The binder covers a largely hydrophobic stretch of strands on an SH3b domain-containing protein from Pseudomonadota, together with the flanking loops and the target's N-terminal helix. All complexes here are computer models, and every outcome is a prediction drawn from them.

Target sequence: MLAALALLAPLLVAQPARAADDAPETERVQVATPYIELRTGPGRGYPVFHVAERRQWVVIELRRTDWYRVRVEGARSAAGEAVVGWVPREQLATTLTEAGTGKSFRDLVVDDYLSRRMEMGASWGRFEKEPTLKVWGAWRLSDTLAAEVSFGQVQGLYAGSSWWSMGLTSEPWSHQRLSPHFGIGVGRFRNAPNLSLVNAEATDANQAQMQLGLRWYFTRRFVGRLDYTRTTAFIADERNTEYRAFTAGLSFFF

Starting binder: SHLEHALRYALMNIYNFIGFHAFVLSLRNIMYAERDIMKVEELSKSGSKEAKKEMKRLRKEIKRYAKNAVKYAKIARKYFKLGLALDN

The two are predicted to dock like this:
């Protein structure tokens, strides 16, 4: 376990170097905190020159990285010009739409992931108490739904297992960098003894899977993933056998 | 311009695929190392001379798997970094 975390750590600190210019977003939000601070530029090094107070409306014009250019409605400078400044994402996260609901301000990294449709990954961990490796590919069908195909291998003391699965995953909060998901799938499960038994034979069964997990979008293309998976194998003589797996892994979009 | 973008995208994907392949090989070595660790733990309950001899062999094998896991992880990191550099 510790060795696997050490292998992932260098990727976790890597940040893509990207200057992104988003298309202008024209949305009207109301200040719900006592105030928000408008700065002369998109960064903490730029001075605050104006404060928009509670109940004032601002129109979001443009985004640069984690900074938004906004125009304060009904406010004018001493020169009679519209008041336009830069506000950090965290201060806008507290604002309300015209409907009185919170507005989600997506991280630039998450927006990149939602525009990309294909992903591949690998995970390792435990299948019951035995070490396991899983590889998968996925195709994003919408902002919240993806099709996934996966293959797994399990190495036990007395038997090895392998399986494949195809199914769907749902990610209802896919706009967040830390995003829960769940999924279902079906496929085949094969268990082969390590030949310590005379006349032991491989078994083969249909299987259904349910998975729950957490995705961490930490760069523009790479995602960390933790999964809990329940696999039900429909063995003819035994009817059902259920397995539990916990895995951690890494994937990238392309 | 269209050709340049297509070639950069293709090269990025090649690097990421090479990195992914190495990452899978690293994880495979980790899986085998962990299996061997489980075998050593089981054998430690015996205390026999045969068990101690097999434990010594397995510990050598565990070192080899761990060494390979680190080797492939470094290769994966190298190629993932190259892919990220082309993602601009």
């Amino acid at each position: 376990m510790l060795a696997a975390l050490a292998l992932l750590a260098p990727l976790l600190v890597a940040q893509p170097a990207r200057a992104a210019d988003d298309a202008p977003e024209t949305e009207r939000v109301q200040v719900a905190t006592p105030y928000i601070e408008l700065r002369t530029g998109p960064g903490r090094g730029y001075p605050v020159f104006h404060v928009a107070e509670r109940r004032q409306w601002v129109v979001i014009e443009l985004r640069r990285t984690d900074w938004y250019r906004v125009r304060v409605e009904g406010a004018r400078s001493a020169a009679g010009e519209a008041v336009v400044g830069w506000v950090p994402r965290e201060q806008l996260a507290t604002t309300l739409t015209e409907a009185g609901t919170g507005k989600s301000f997506r991280d630039l990294v998450v927006d990149d992931y939602l525009s990309r449709r294909m992903e591949m990954g690998a995970s390792w961990g435990r299948f019951e108490k035995e070490p396991t490796l899983k590889v998968w590919g996925a195709w994003r069908l919408s902002d919240t739904l993806a099709a996934e195909v996966s293959f797994g291998q399990v190495q036990g003391l007395y038997a090895g297992s392998s399986w494949w699965s195809m199914g769907l995953t749902s990610e209802p909060w896919s706009h967040q960098r830390l995003s829960p998901h769940f999924g279902i799938g079906v496929g085949r499960f094969r268990n082969a003894p390590n030949l310590s038994l005379v006349n032991a034979e491989a078994t083969d069964a249909n299987q259904a899977q349910m998975q729950l997990g957490l995705r961490w979008y930490f760069t523009r293309r790479f995602v960390g993933r933790l999964d809990y998976t329940r696999t039900t194998a429909f063995i003819a003589d035994e009817r059902n056998t259920e397995y539990r797996a916990f895995t951690a892994g890494l994937s990238f979009f392309f | 311009s269209h050709l340049e973008h297509a070639l950069r995208y293709a090269l990025m994907n090649i690097y990421n695929f090479i990195g992914f392949h190495a990452f899978v090989l690293s994880l495979r070595n980790i899986m085998y190392a962990e299996r061997d660790i489980m075998k050593v733990e089981e054998l430690s309950k015996s205390g026999s001379k045969e068990a101690k001899k097999e434990m010594k062999r397995l510990r050598k094998e565990i070192k080899r798997y761990a060494k390979n896991a680190v080797k492939y992880a470094k290769i994966a990191r190298k190629y993932f970094k190259l892919g990220l550099a082309l993602d601009n």

Binder helix 1 lies across the strands, with F17, F20, F23 and L27 along target M120, A122, L133, L250 and F252, and M31 reaching P131 and Q155. Helix 2 rests on target L7, L11 and F222. At the edges, binder E34 and D87 form salt bridges with target R126 and R221. All changes are to the binder, and each round is compared with the working design, the best so far.

## Round 1

M12F+F20Y+E34D+F80S is predicted to be strongly deleterious. Binder M12 packed against target R221, F20 against M120 and F252, and F80 against L11 and F222, while E34 paired with R126. The variant cannot be placed reliably. Hydroxyls in two hydrophobic sites and a shorter acid could each contribute.

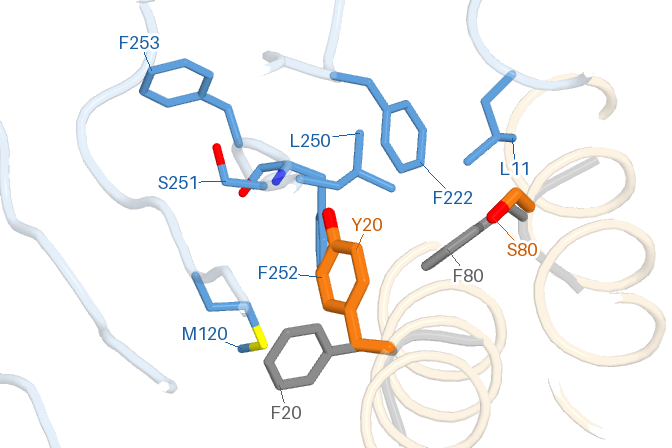
F20Y and F80S near target M120, F252, L11 and F222, with old side chains gray, new ones orange and target residues blue. Dashes in these pictures mark polar contacts in a single prediction; the text goes by what most predictions agree on, which may be fewer bonds.

## Round 2

F23L+M38R ranks worse. Binder F23 touched target L8, A122 and L250, and M38 lay against P131 and L157. No dependable model of the new contacts emerges, but arginine may be ill suited to that nonpolar pair.

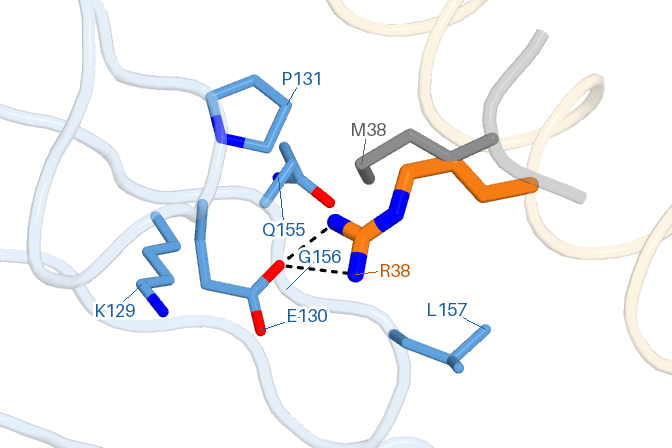
M38R beside target K129, P131 and L157.

## Round 3

Y32L+E34Y is a much poorer predicted binder, with no clear binding position. Binder Y32 rested on target Q155, and E34 paired with R126. Tyrosine cannot make that salt bridge, a plausible cost, though the loss of the ring at 32 may also count.

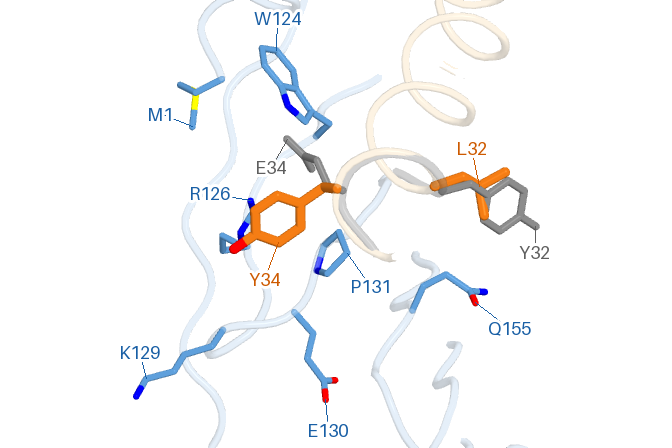
E34Y and Y32L near target R126, P131 and Q155.

## Round 4

F23I+E34D is predicted to bind more weakly. Isoleucine replaces the ring over target A122 and L250, and aspartate keeps the charge facing R126 on a shorter side chain. Reach may matter as well as charge, although the new contacts are unresolved.

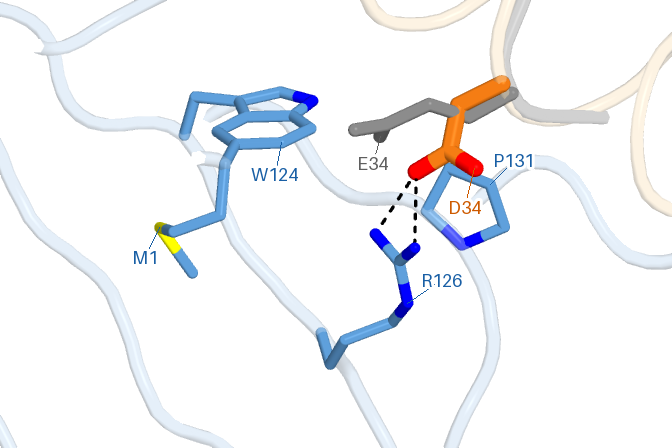
E34D near target W124, R126 and P131.

## Round 5

A73P+L84Q ranks worse, and its placement is uncertain. Binder A73 sat against target L7, while L84 only grazed T219. Proline lacks the backbone hydrogen a helix needs, so distortion of helix 2 is a likely explanation.

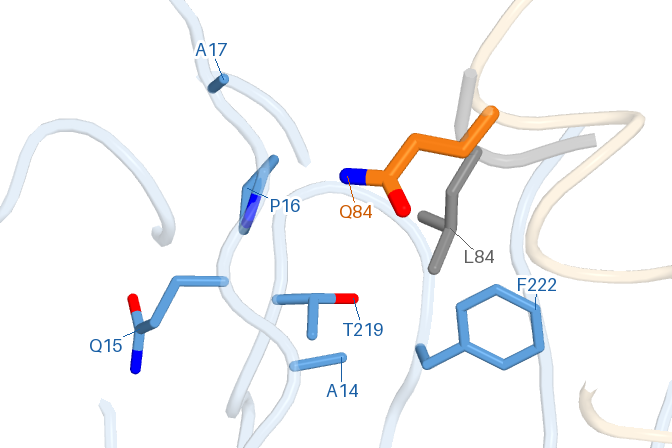
L84Q near target Q15, T219 and F222.

## Round 6

F17L+F20L+F23A+R28L is predicted to be neutral and is not adopted. Binder L17 moves from target M120 to F252, L20 keeps most of the old ring's partners, and A23 loses steady contact. Meanwhile L28 settles against target L133, which arginine only brushed, and binder N13 meets F254. These gains may offset the losses; evidently the three rings are replaceable in this combination.

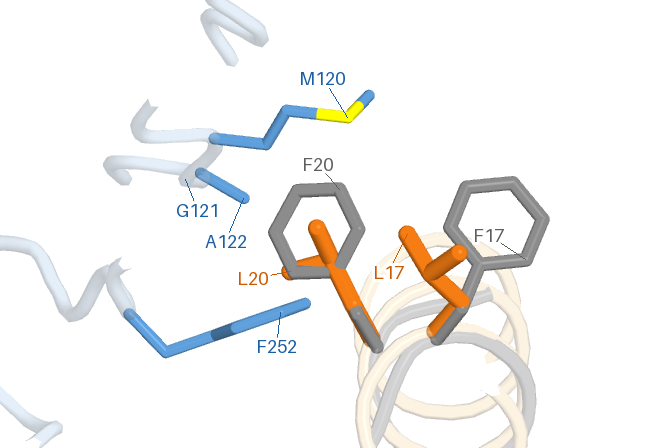
F20L and F17L against target M120, G121, A122 and F252.

## Round 7

M31V+M38P ranks far worse and yields no reliable complex. Binder M31 spanned target P131, T132, L133, Q153 and Q155, a spread that valine is probably too short to cover. Proline at 38, where methionine met P131 and L157, may also bend helix 1.

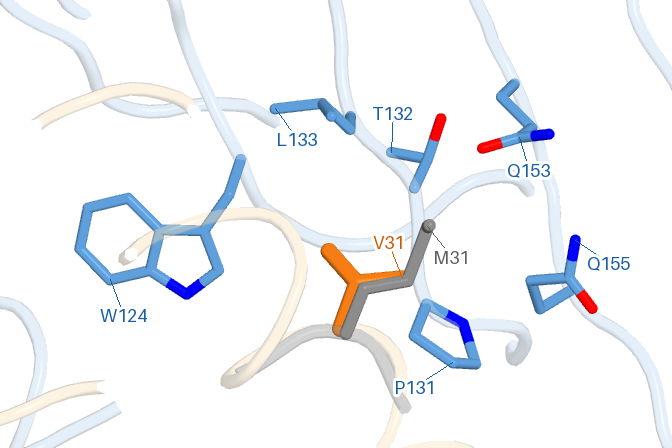
M31V among target P131, L133, Q153 and Q155.

## Round 8

R77A+K81L is predicted to be beneficial and joins the working design. Neither position touches the target steadily before or after, so direct contacts do not explain the gain. Elsewhere, binder F17 adds target F252 and F254, while A73 leaves L7. Less positive charge near the target's hydrophobic helix might help.

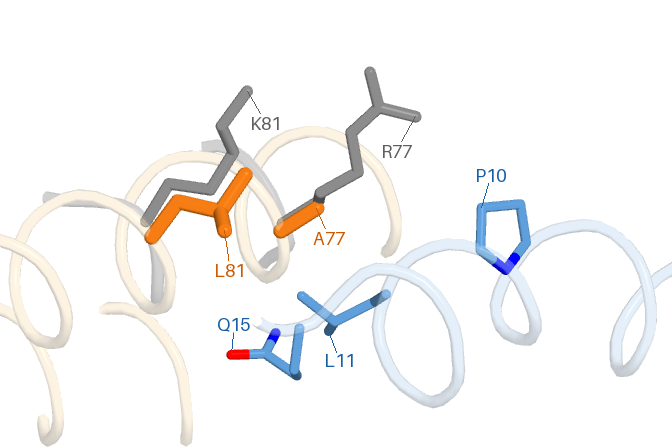
R77A and K81L near target P10, L11 and Q15.

## Round 9

F17I+M31S+E34S+V70I is predicted to bind much more weakly, with no trustworthy arrangement. Binder F17 covered target M120, F252 and F254, M31 filled the site around L133, and E34 bonded to W124 and R126; V70 had no steady partner. The serines probably give up both packing and a charge pair.

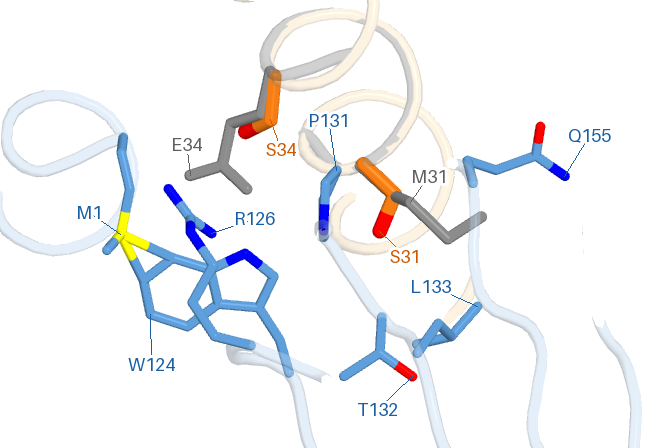
M31S and E34S near target W124, R126, P131 and L133.

## Round 10

F23V+M31K+E34V+R35T is a far poorer predicted binder. It shrinks the side chain on target A122 and L250, puts charge beside P131 and L133, and replaces the residues bonded to R126 and Q155. With no credible model of the variant, these costs cannot be separated.

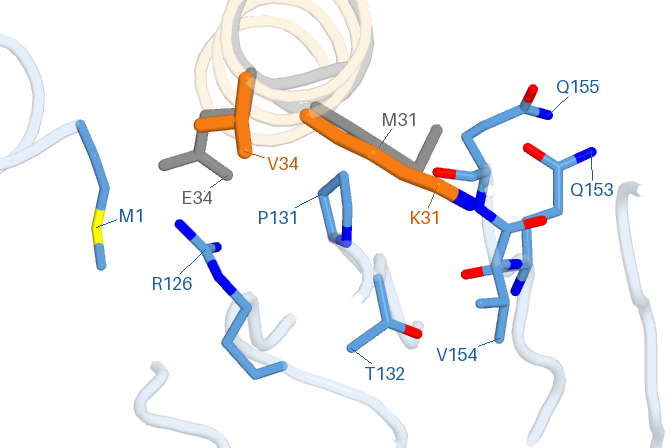
M31K and E34V near target R126, P131 and Q155.

## Round 11

F23E+L27D is predicted to be strongly deleterious. Binder F23 and L27 covered target A122, W124, L133 and L250. The new contacts are unknown, but burying acids on this uncharged surface would strip them of water without supplying a countercharge.

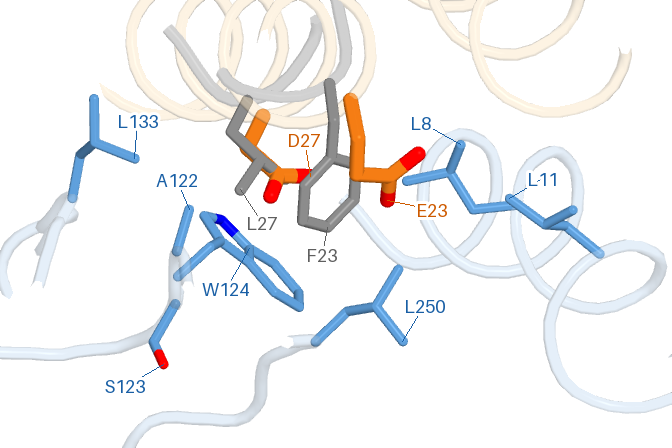
L27D and F23E over target A122, W124, L133 and L250.

## Round 12

L84M+D87S ranks far worse and has no well-defined position on the target. In the working design, binder L84 touches target T219, and D87 makes a backbone hydrogen bond to R220 and a salt bridge with R221. Methionine is a mild substitution, so the lost charge is the likelier cause.

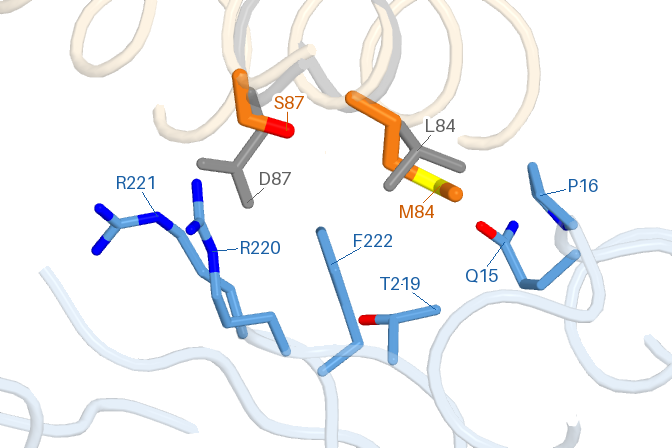
D87S and L84M near target T219, R220 and R221.

## Round 13

I30L+D87N is predicted to bind far more weakly. Leucine reshapes the side chain that met target W124, and asparagine keeps aspartate's size without its charge. The modeled complex is unreliable, but suspicion again falls on the salt bridge to R221.

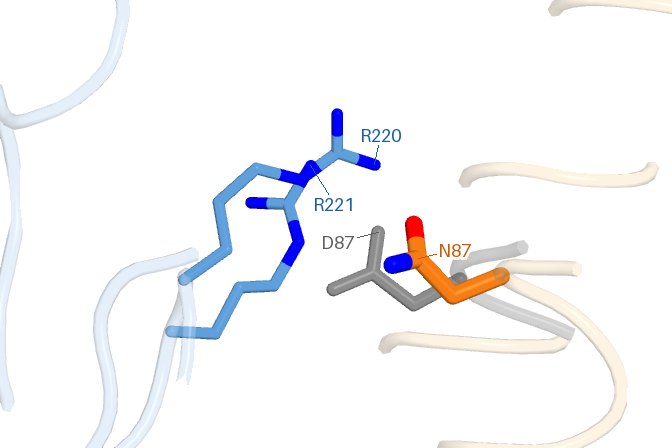
D87N beside target R220 and R221.

## Round 14

Y9E+M38L is a much better predicted binder and becomes the working design. Binder Y9 only skimmed target R221 and F254, whereas E9 forms a salt bridge with R221. L38 keeps methionine's partners, P131 and L157. The new charge pair is the most visible explanation, though leucine may also fit better.

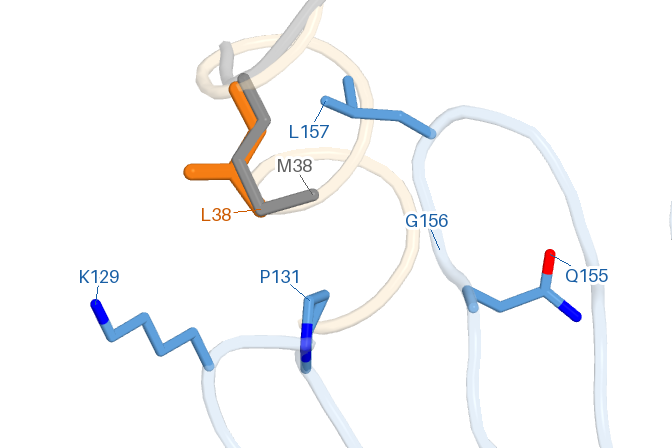
M38L against target P131 and L157.

## Round 15

L27V+M31T ranks far worse. Binder V27 keeps target W124 and L133 but loses A122 and S123. T31 loses Q153 and Q155 and only grazes its remaining neighbors. These short, branched side chains seem unable to reach across the strands, and a new salt bridge from binder D87 to target R220 does not compensate.

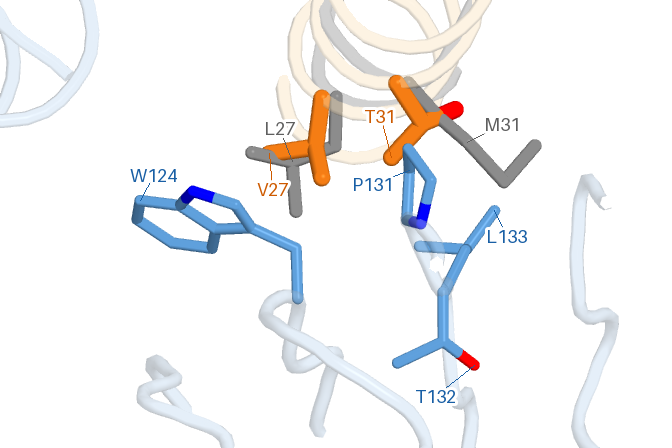
M31T and L27V near target W124, P131, T132 and L133.

## Round 16

N13D+E50D+A66E+L84E is predicted to bind more tightly, and all four changes are kept. Binder position 13 trades packing on target F254 for a salt bridge with R116. E84 lies against L11, T219 and F222, where leucine by now had no steady contact, and positions 50 and 66 remain without partners. Binder I30 also gains target M1, and L81 gains L11. Charge pairing and extra packing may both contribute.

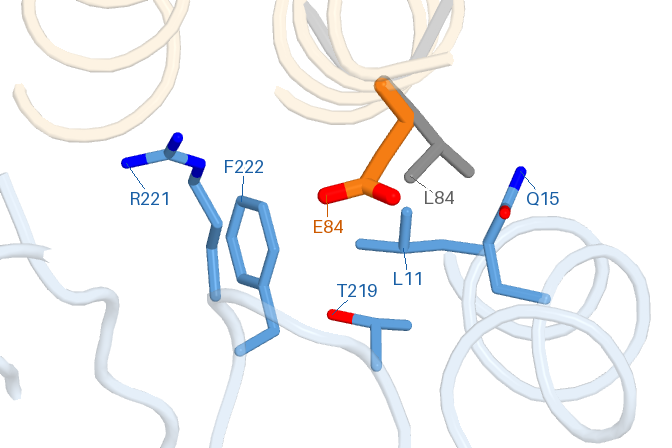
L84E beside target L11, T219, R221 and F222.

## Round 17

Y32S+D87Y is predicted to be deleterious. Binder S32 hardly reaches target Q155, on which tyrosine rested. Y87 lies against R220 and R221 but cannot form the salt bridge, and the recent contacts of binder I30 and L81 disappear. Packing on these arginines seems a poor substitute for charge, though Y32S may share the cost.

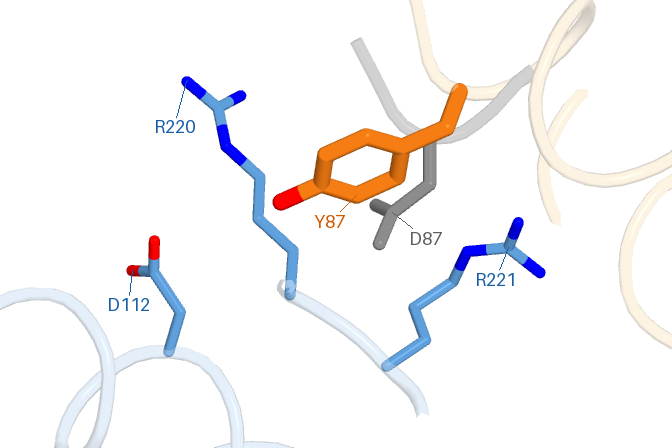
D87Y beside target R220 and R221.

## What the target favors

The best design comes from round 16 and carries Y9E+N13D+M38L+E50D+A66E+R77A+K81L+L84E. It ranks far better than the start, and its interface is modeled with confidence.

Final binder: SHLEHALREALMDIYNFIGFHAFVLSLRNIMYAERDILKVEELSKSGSKDAKKEMKRLRKEIKRYEKNAVKYAKIAAKYFLLGEALDN

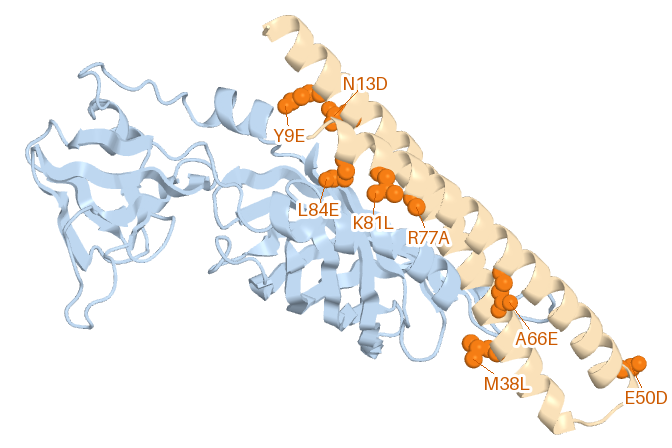
The whole final complex, with the target pale blue, the binder pale orange and side chains that differ from the start as orange spheres.

The predictions favor a hydrophobic center with acids at its edges, though no change was tested alone. Binder L27 and M31 supply nonpolar reach across target A122, W124, P131 and L133. Positions 17, 20 and 23 cover target M120, L250 and F252 with phenylalanines, but smaller nonpolar residues are tolerated there alongside R28L. Leucine suits position 38, against P131 and L157, and binder Y32 and R35 hold target Q155. On helix 2, A73, F80, L81 and E84 pack along the target's N-terminal helix and F222.

At the edges, the models favor acids facing the target's arginines: binder E9 with R116 and R221, D13 with R116, D87 with R221, and E34 with R126, where even the variants carrying aspartate rank worse. They disfavor removing the charge at 34 or 87, shortening 27 or 31, putting charged residues into the hydrophobic center, and placing proline within either helix.